The target was the N-terminal NifU domain of a eukaryotic iron-sulfur cluster assembly protein: MNRLIGLNLLGGRVRSYHQKVLDHFENPRNVGSFSKDDKNVGTGLVGAPACGDVMKLQIKVDPVTNKIIDAKFKTFGCGSAIASSSITTEWVIGKNIDDINITNKDIANYLSLPPVKLHCSMLAEDAIKAALEDFSKKK

The starting design was a 79-residue minibinder: DKEIEEIMELVEKMNKKQIYKFLKKLSKKKEKYFAGLDEEEVDEEDMKEFVLAFLAFNRDHFSEEFKQWMLNLAKKILQ

Predicted structure:
Amino acid sequence: MNRLIGLNLLGGRVRSYHQKVLDHFENPRNVGSFSKDDKNVGTGLVGAPACGDVMKLQIKVDPVTNKIIDAKFKTFGCGSAIASSSITTEWVIGKNIDDINITNKDIANYLSLPPVKLHCSMLAEDAIKAALEDFSKKK
Amino acid sequence: DKEIEEIMELVEKMNKKQIYKFLKKLSKKKEKYFAGLDEEEVDEEDMKEFVLAFLAFNRDHFSEEFKQWMLNLAKKILQ
Repeated sequence: MNRLIGLNLLGGRVRSYHQKVLDHFENPRNVGSFSKDDKNVGTGLVGAPACGDVMKLQIKVDPVTNKIIDAKFKTFGCGSAIASSSITTEWVIGKNIDDINITNKDIANYLSLPPVKLHCSMLAEDAIKAALEDFSKKK
Repeated sequence: DKEIEEIMELVEKMNKKQIYKFLKKLSKKKEKYFAGLDEEEVDEEDMKEFVLAFLAFNRDHFSEEFKQWMLNLAKKILQ
């Protein structure tokens, strides 16, 4: 069940973001980058033309086990875009690249994104898919 | 688009301090946030990658006013 933020009818100020979005926005996980020359790194650099968000998500894969041993992101966008990037990196670490099945719906439900912010979860899905594709091309 | 191409050329000439300043001004103008682009920790090439990606992904969606603003900013930073 999605909760709507901003329902304070007594004139108080309430942030429009759900608490999980605020947590990941204010305390983003796995922020950073890997060297672009690392052959064990897959990079997804994606953008949303309608909103102007840019997201770079990188996975570092153990070549023996095919498990994602680390993930990092950088994002230029709204709080929901940063939160979507952040939670995606947390979910993929420890998983085999063949087992990744994260969807925009999974991200949006976890973060309780309102309809106007669903493009943020879609962009994060695009980013992980692009990172996986980039890694597969290096094999 | 001649203006976007010129902006991209100017961005390519920027050093780390200059590109960081451009990105901060862009963040404020577009009311967007960025994660992982702290001045002290960010790679110059990575910052340029983000700015160039922003320009490329949105080149058909910028107003003429905003393009002129970006061009003037890039020129000012490189002075």

The site centred on the target's strands, which presented Leu45, Val54 and Phe76 alongside the charged Lys56 and Lys74. The binder laid its third helix across them and paired its strand with the target's Thr75 and Gly77, near the helical Phe25 and Ile82. All structures and effects described here came from computation, not experiment. Each mutant was built on the best design so far, called the baseline, and substitutions always refer to binder residues.

Per the model, Leu23 to Pro, Tyr33 to Phe, Ala53 to Gly and Phe54 to Val together probably impaired recognition of the target severely. Pro23 lost the target's Phe76, and Val54 no longer reached its Gly52, although Phe33 added packing on its Ile82. Proline may also have disturbed the second helix, but no one substitution could be blamed.

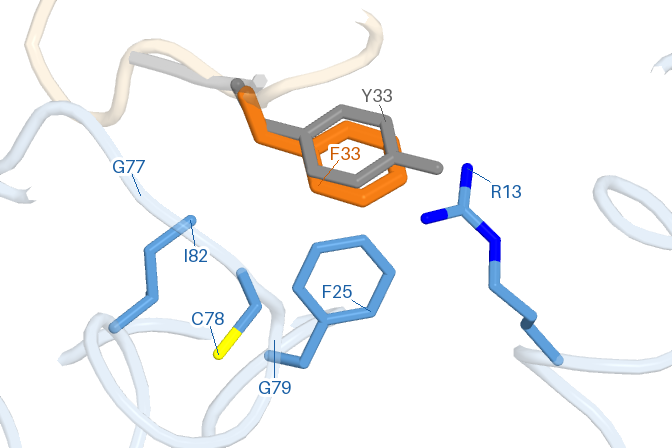
Tyr33 to Phe near the target's Phe25, Cys78 and Ile82, with the old side chain gray, the new one orange and target residues blue. Here and below, any dashes link polar atoms that lie close in one sampled model; a bond that most other predictions lack is treated as absent in the text.

The predicted outcome of Leu23 to Ser, Lys32 to Tyr, Tyr33 to His and Glu45 to Lys was a large loss of binding. Salt bridges to the target's Asp53 and Lys36 disappeared, the former replaced by a hydrogen bond. Ser23 and His33 also gave up packing on the target's Phe76 and Cys78, respectively.

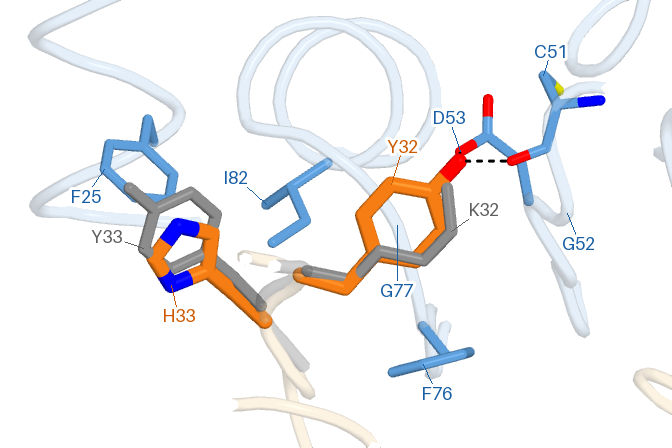
Lys32 to Tyr and Tyr33 to His, with the target's Phe25, Asp53 and Phe76.

In comparison to the baseline, the binder carrying Ala53 to Asn and Ala56 to Lys showed a gain in predicted affinity. In the third helix, Asn53 touched the target's Leu45 as alanine had, and the new lysine made no steady contact, so the contacts did not explain the gain. Both substitutions were carried forward.

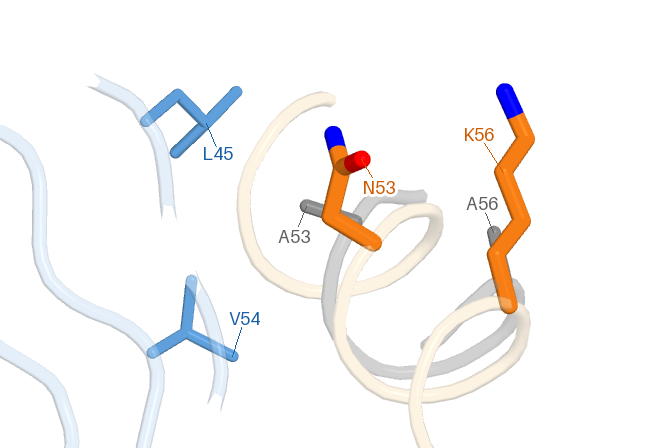
Ala53 to Asn and Ala56 to Lys, with the target's Leu45 and Val54.

The short version for Phe50 to Met: likely no change in predicted binding. From the third helix, methionine still reached the target's Val54 and Lys74, trading its Lys56 and Thr75 for Phe76. A long, flexible hydrophobic chain could apparently stand in for the ring. The baseline kept Phe50.

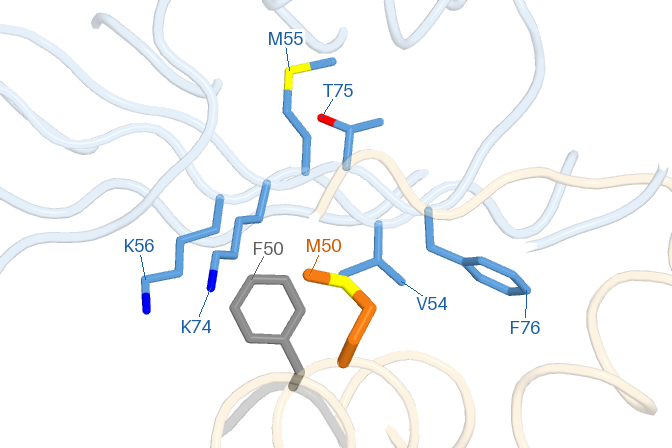
Phe50 to Met among the target's Val54, Lys56, Lys74 and Phe76.

Per the model, Asp46 to Glu probably enhanced recognition of the target. This third-helix residue retained salt bridges to the target's Lys56 and Lys74 and added a hydrogen bond to its Ser33. The binder's Gly36 and Leu37 also engaged that Lys74. The extra methylene plausibly let the charge reach both lysines more comfortably, and Glu46 joined the baseline.

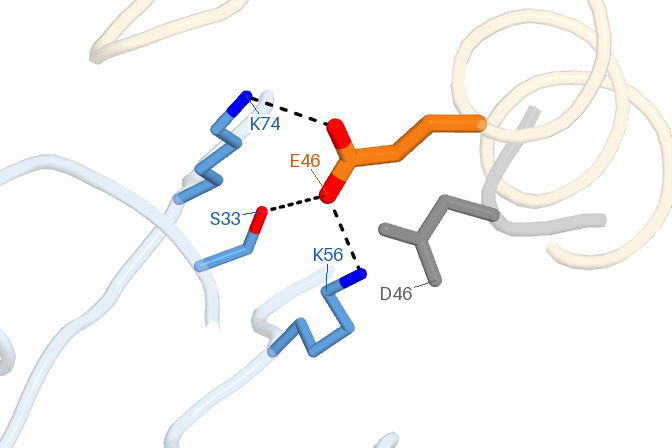
Asp46 to Glu beside the target's Ser33, Lys56 and Lys74.

The computed outcome of Ala35 to Asn with Glu49 to Phe was a loss of binding. On the binder's strand, Asn35 gained a hydrogen bond to the target's Thr75 backbone but left its Ile82. Phe49 packed against the target's Lys56 but could not keep the salt bridge. Either change might have been costly.

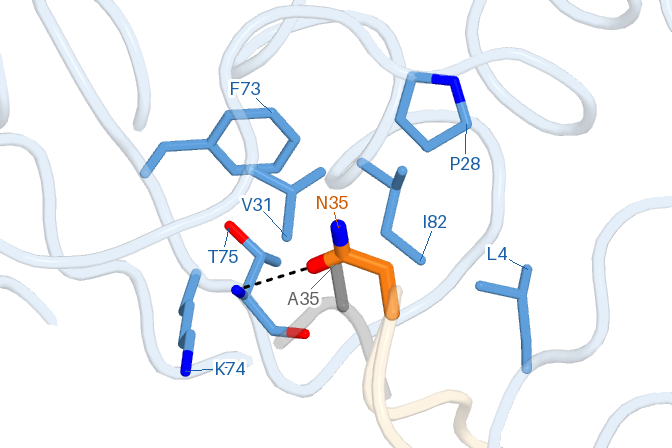
Ala35 to Asn near the target's Val31, Phe73, Thr75 and Ile82.

Relative to the baseline, the binder carrying Phe50 to Ile showed a loss of predicted affinity. Phenylalanine had covered the target's Val54, Lys56, Lys74 and Thr75, whereas isoleucine met only its Phe76. Since methionine was tolerated, the shorter, branched chain probably lacked the necessary reach.

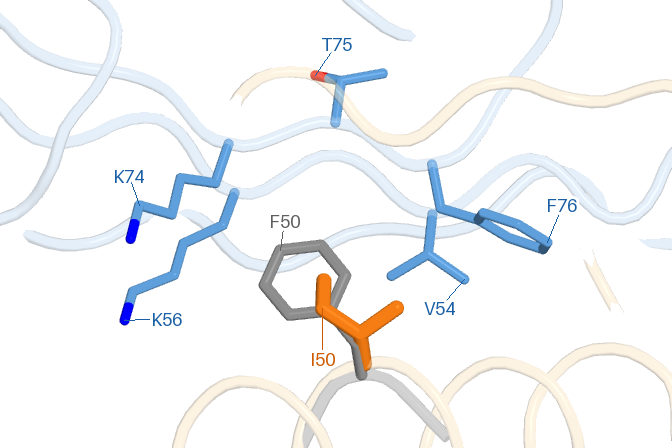
Phe50 to Ile, with the target's Val54, Lys74 and Phe76.

The short version for Tyr33 to Asp with Phe54 to Val: likely worse binding, by prediction. Asp33 preserved the backbone pairing with the target's Gly77 but lost its Cys78, and Val54 exchanged the target's Gly52 for the target's own Val54. Removing two aromatic rings presumably left less surface buried.

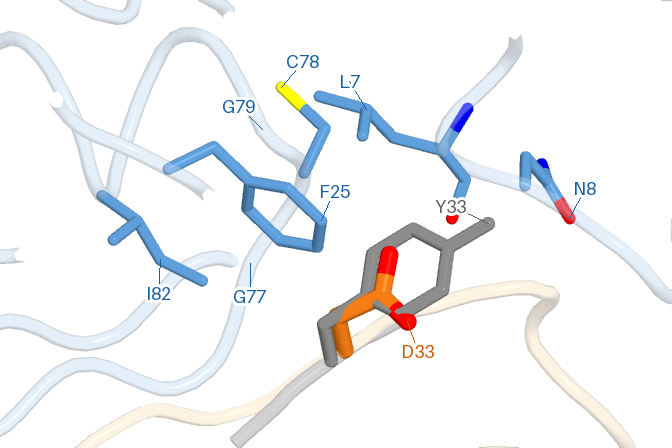
Tyr33 to Asp near the target's Phe25, Gly77 and Cys78.

Per the model, Phe54 to Asn probably weakened recognition of the target greatly. The ring had rested on the target's Gly52 and Phe76, while asparagine offered just a hydrogen bond to that glycine's backbone. Glycine leaves a flat surface open to a ring, and a polar contact seemed a poor replacement.

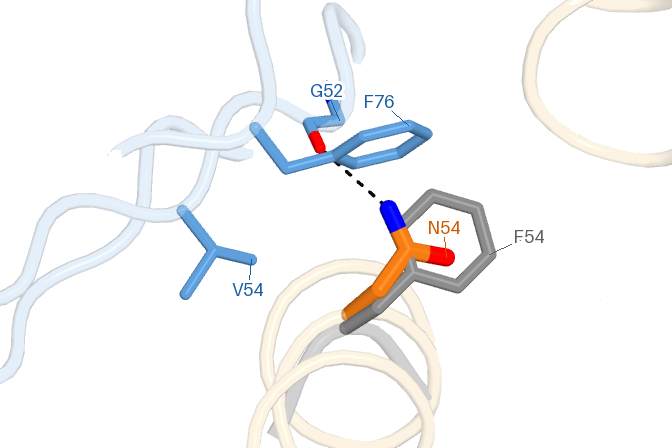
Phe54 to Asn facing the target's Gly52, Val54 and Phe76.

The modelled outcome of Lys32 to His, Leu37 to Glu, Val42 to Tyr and Phe57 to Ile was a steep loss of binding. His32 had only a hydrogen bond to the target's Asp53 where lysine had formed a salt bridge. Glu37 left the target's Lys74 and Phe76, Tyr42 found no steady partner, and Ile57 retained only the target's Gly47. The damage may have been cumulative.

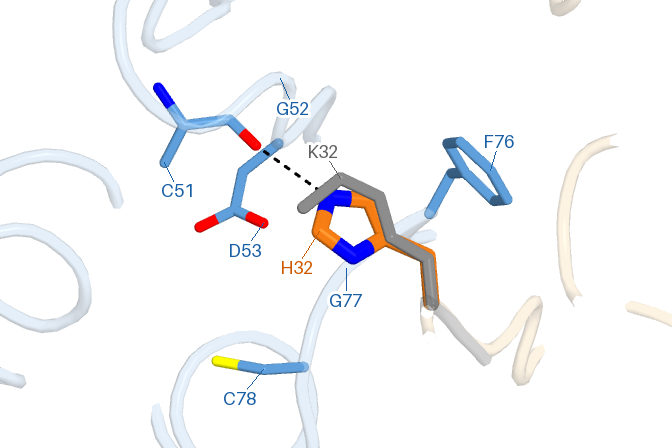
Lys32 to His beside the target's Cys51, Asp53 and Phe76.

Against the baseline, the binder carrying Leu26 to Arg, Asp38 to Met, Phe50 to Leu and Phe54 to Gln showed a large drop in predicted affinity. The model could not place it reliably on the target, so its contacts were unknown. Losing both central phenylalanines was a plausible cause.

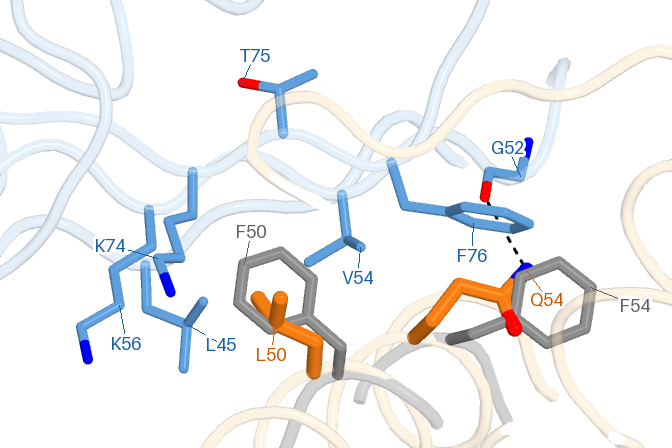
Phe50 to Leu and Phe54 to Gln, with the target's Val54, Lys74 and Phe76.

The short version for Lys32 to Gln, Leu37 to Gly, Asn53 to Gln and Phe54 to Tyr: much worse predicted binding. Tyr54 preserved the ring's packing, and Gln53 still met the target's Leu45. However, neutral Gln32 could only hydrogen-bond to the target's Asp53, and Gly37 lost its Lys74 and Phe76, suggesting that the trouble lay in these loop positions.

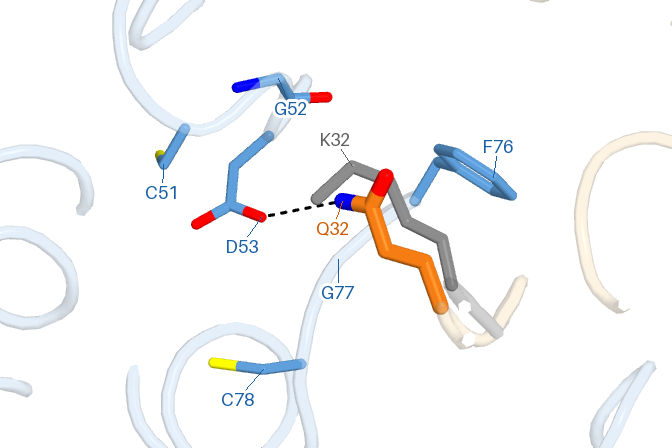
Lys32 to Gln near the target's Gly52, Asp53 and Phe76.

Per the model, Phe57 to Leu probably impaired recognition of the target sharply. From the third helix, phenylalanine had spanned the target's Val46, Gly47 and Val54, but leucine touched only the glycine. Hydrophobicity alone seemed insufficient where a broad ring had covered the strand surface.

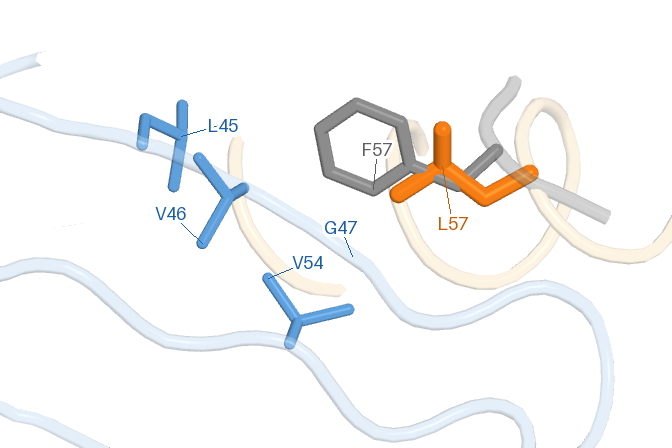
Phe57 to Leu over the target's Val46, Gly47 and Val54.

The predicted outcome of Phe34 to Leu, Val42 to Thr, Asn53 to Ala and Lys76 to Glu was a gain in binding. Leu34 and Ala53 kept their predecessors' packing on the target's Phe76 and Leu45, respectively, while Thr42 and Glu76 made little or no contact. The binder's Tyr33 gained the target's Ile82 and its Leu26 regained Phe76, hinting at a subtle resettling, though the cause remained unclear. All four substitutions entered the baseline.

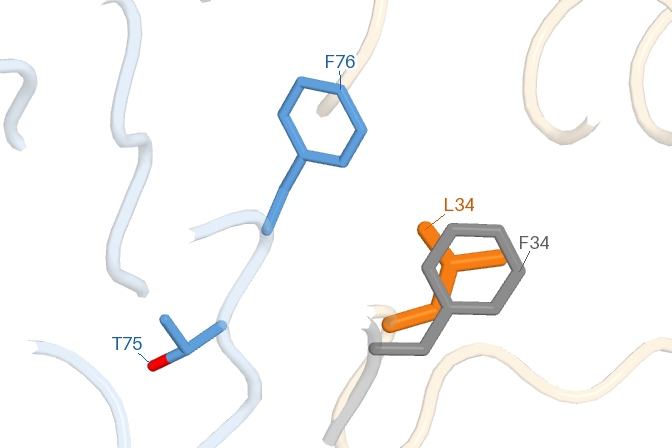
Phe34 to Leu beside the target's Thr75 and Phe76.

Compared with the baseline, the binder carrying Leu23 to Ile, Ala35 to Met, Glu49 to Tyr and Phe50 to Lys showed a severe loss of predicted affinity. No dependable binding arrangement emerged. Lys50 would have put positive charge beside the target's Lys56 and Lys74 just as Tyr49 removed a negative one, and Met35 may have crowded the paired strands.

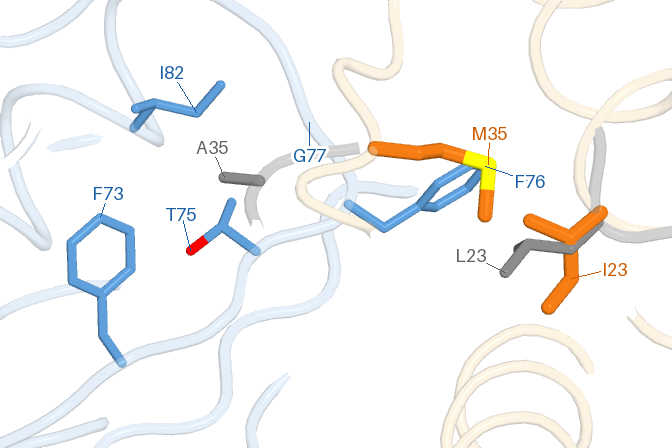
Ala35 to Met and Leu23 to Ile, laid onto the earlier design's pose, with the target's Thr75, Phe76 and Ile82.

The short version for Lys32 to Asn, Leu37 to Tyr, Glu41 to Gln and Asn58 to Ile: far weaker predicted binding. Asn32 lacked the salt bridge to the target's Asp53, Tyr37 lost its Phe76, and Gln41 lost a backbone hydrogen bond to its Lys74. Ile58 could pack but could not replace asparagine's hydrogen bonds to the backbone of the target's Ala50 and Gly52.

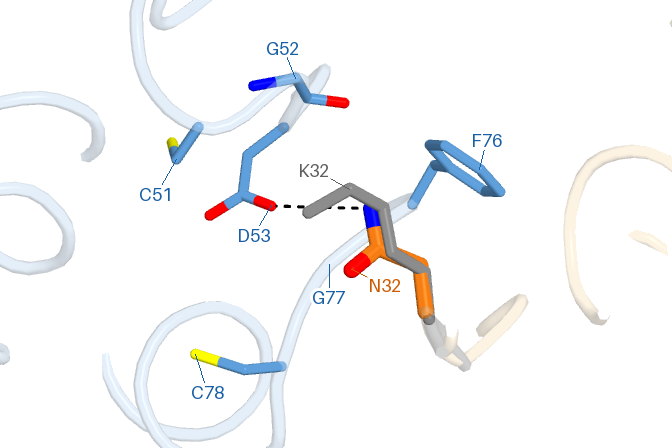
Lys32 to Asn near the target's Gly52, Asp53 and Gly77.

Per the model, Lys32 to Pro, Leu34 to Val, Ala53 to Val and Asn58 to His probably harmed recognition of the target badly. Both valines kept their packing, and His58 engaged the target's loop from Pro49 to Gly52. Pro32 lost the salt bridge to the target's Asp53 and the hydrogen bond to its Cys51, making it the likeliest culprit, although it was not tested alone.

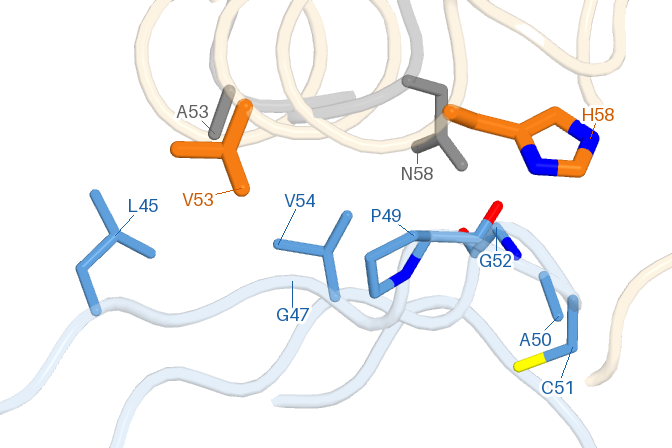
Asn58 to His and Ala53 to Val, with the target's Leu45, Pro49, Gly52 and Val54.

The computed outcome of Ala53 to Gly was no real change in binding. The methyl group's contact with the target's Leu45 vanished, while the binder's Phe57 regained the target's Val54. That methyl apparently contributed little, and the baseline retained alanine.

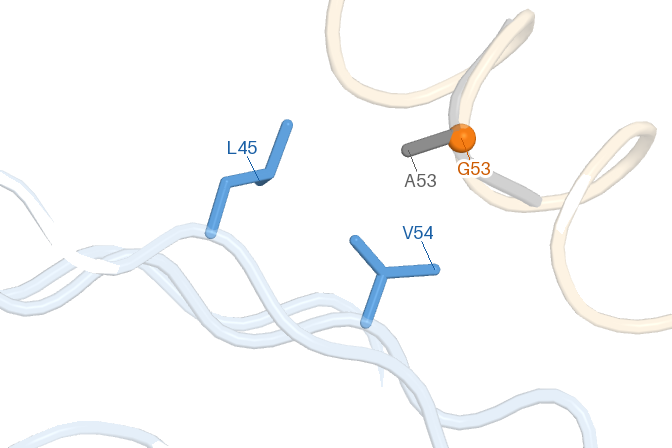
Ala53 to Gly near the target's Leu45 and Val54.

The best design overall carried Phe34 to Leu, Val42 to Thr, Asp46 to Glu, Ala56 to Lys and Lys76 to Glu, with position 53 back at alanine. It had a confidently modelled interface and was predicted to bind far better than the start: DKEIEEIMELVEKMNKKQIYKFLKKLSKKKEKYLAGLDEEETDEEEMKEFVLAFLKFNRDHFSEEFKQWMLNLAKEILQ

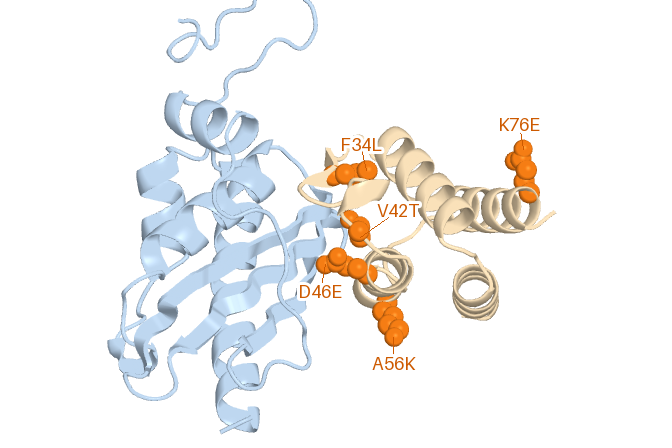
The final complex, with the target pale blue, the binder pale orange and side chains that differ from the start as orange spheres.

The predictions favored a binder that covered the target's strands with large hydrophobic side chains. Single substitutions supported rings at binder positions 54 and 57, phenylalanine or methionine at 50, and glutamate over aspartate at 46, facing the target's Lys56 and Lys74. Position 53 was more forgiving.

Evidence from combined substitutions was less direct. It favored the binder's Lys32 against the target's Asp53, Glu49 against its Lys56, and Leu23 and Leu37 on its Phe76, with Tyr33 and a small Ala35 on the paired strand and Asn58 bonding to the target's loop backbone. The changes to avoid, by these predictions, were shorter aliphatic or polar replacements for the central rings, and the removal of charges that paired with the target's.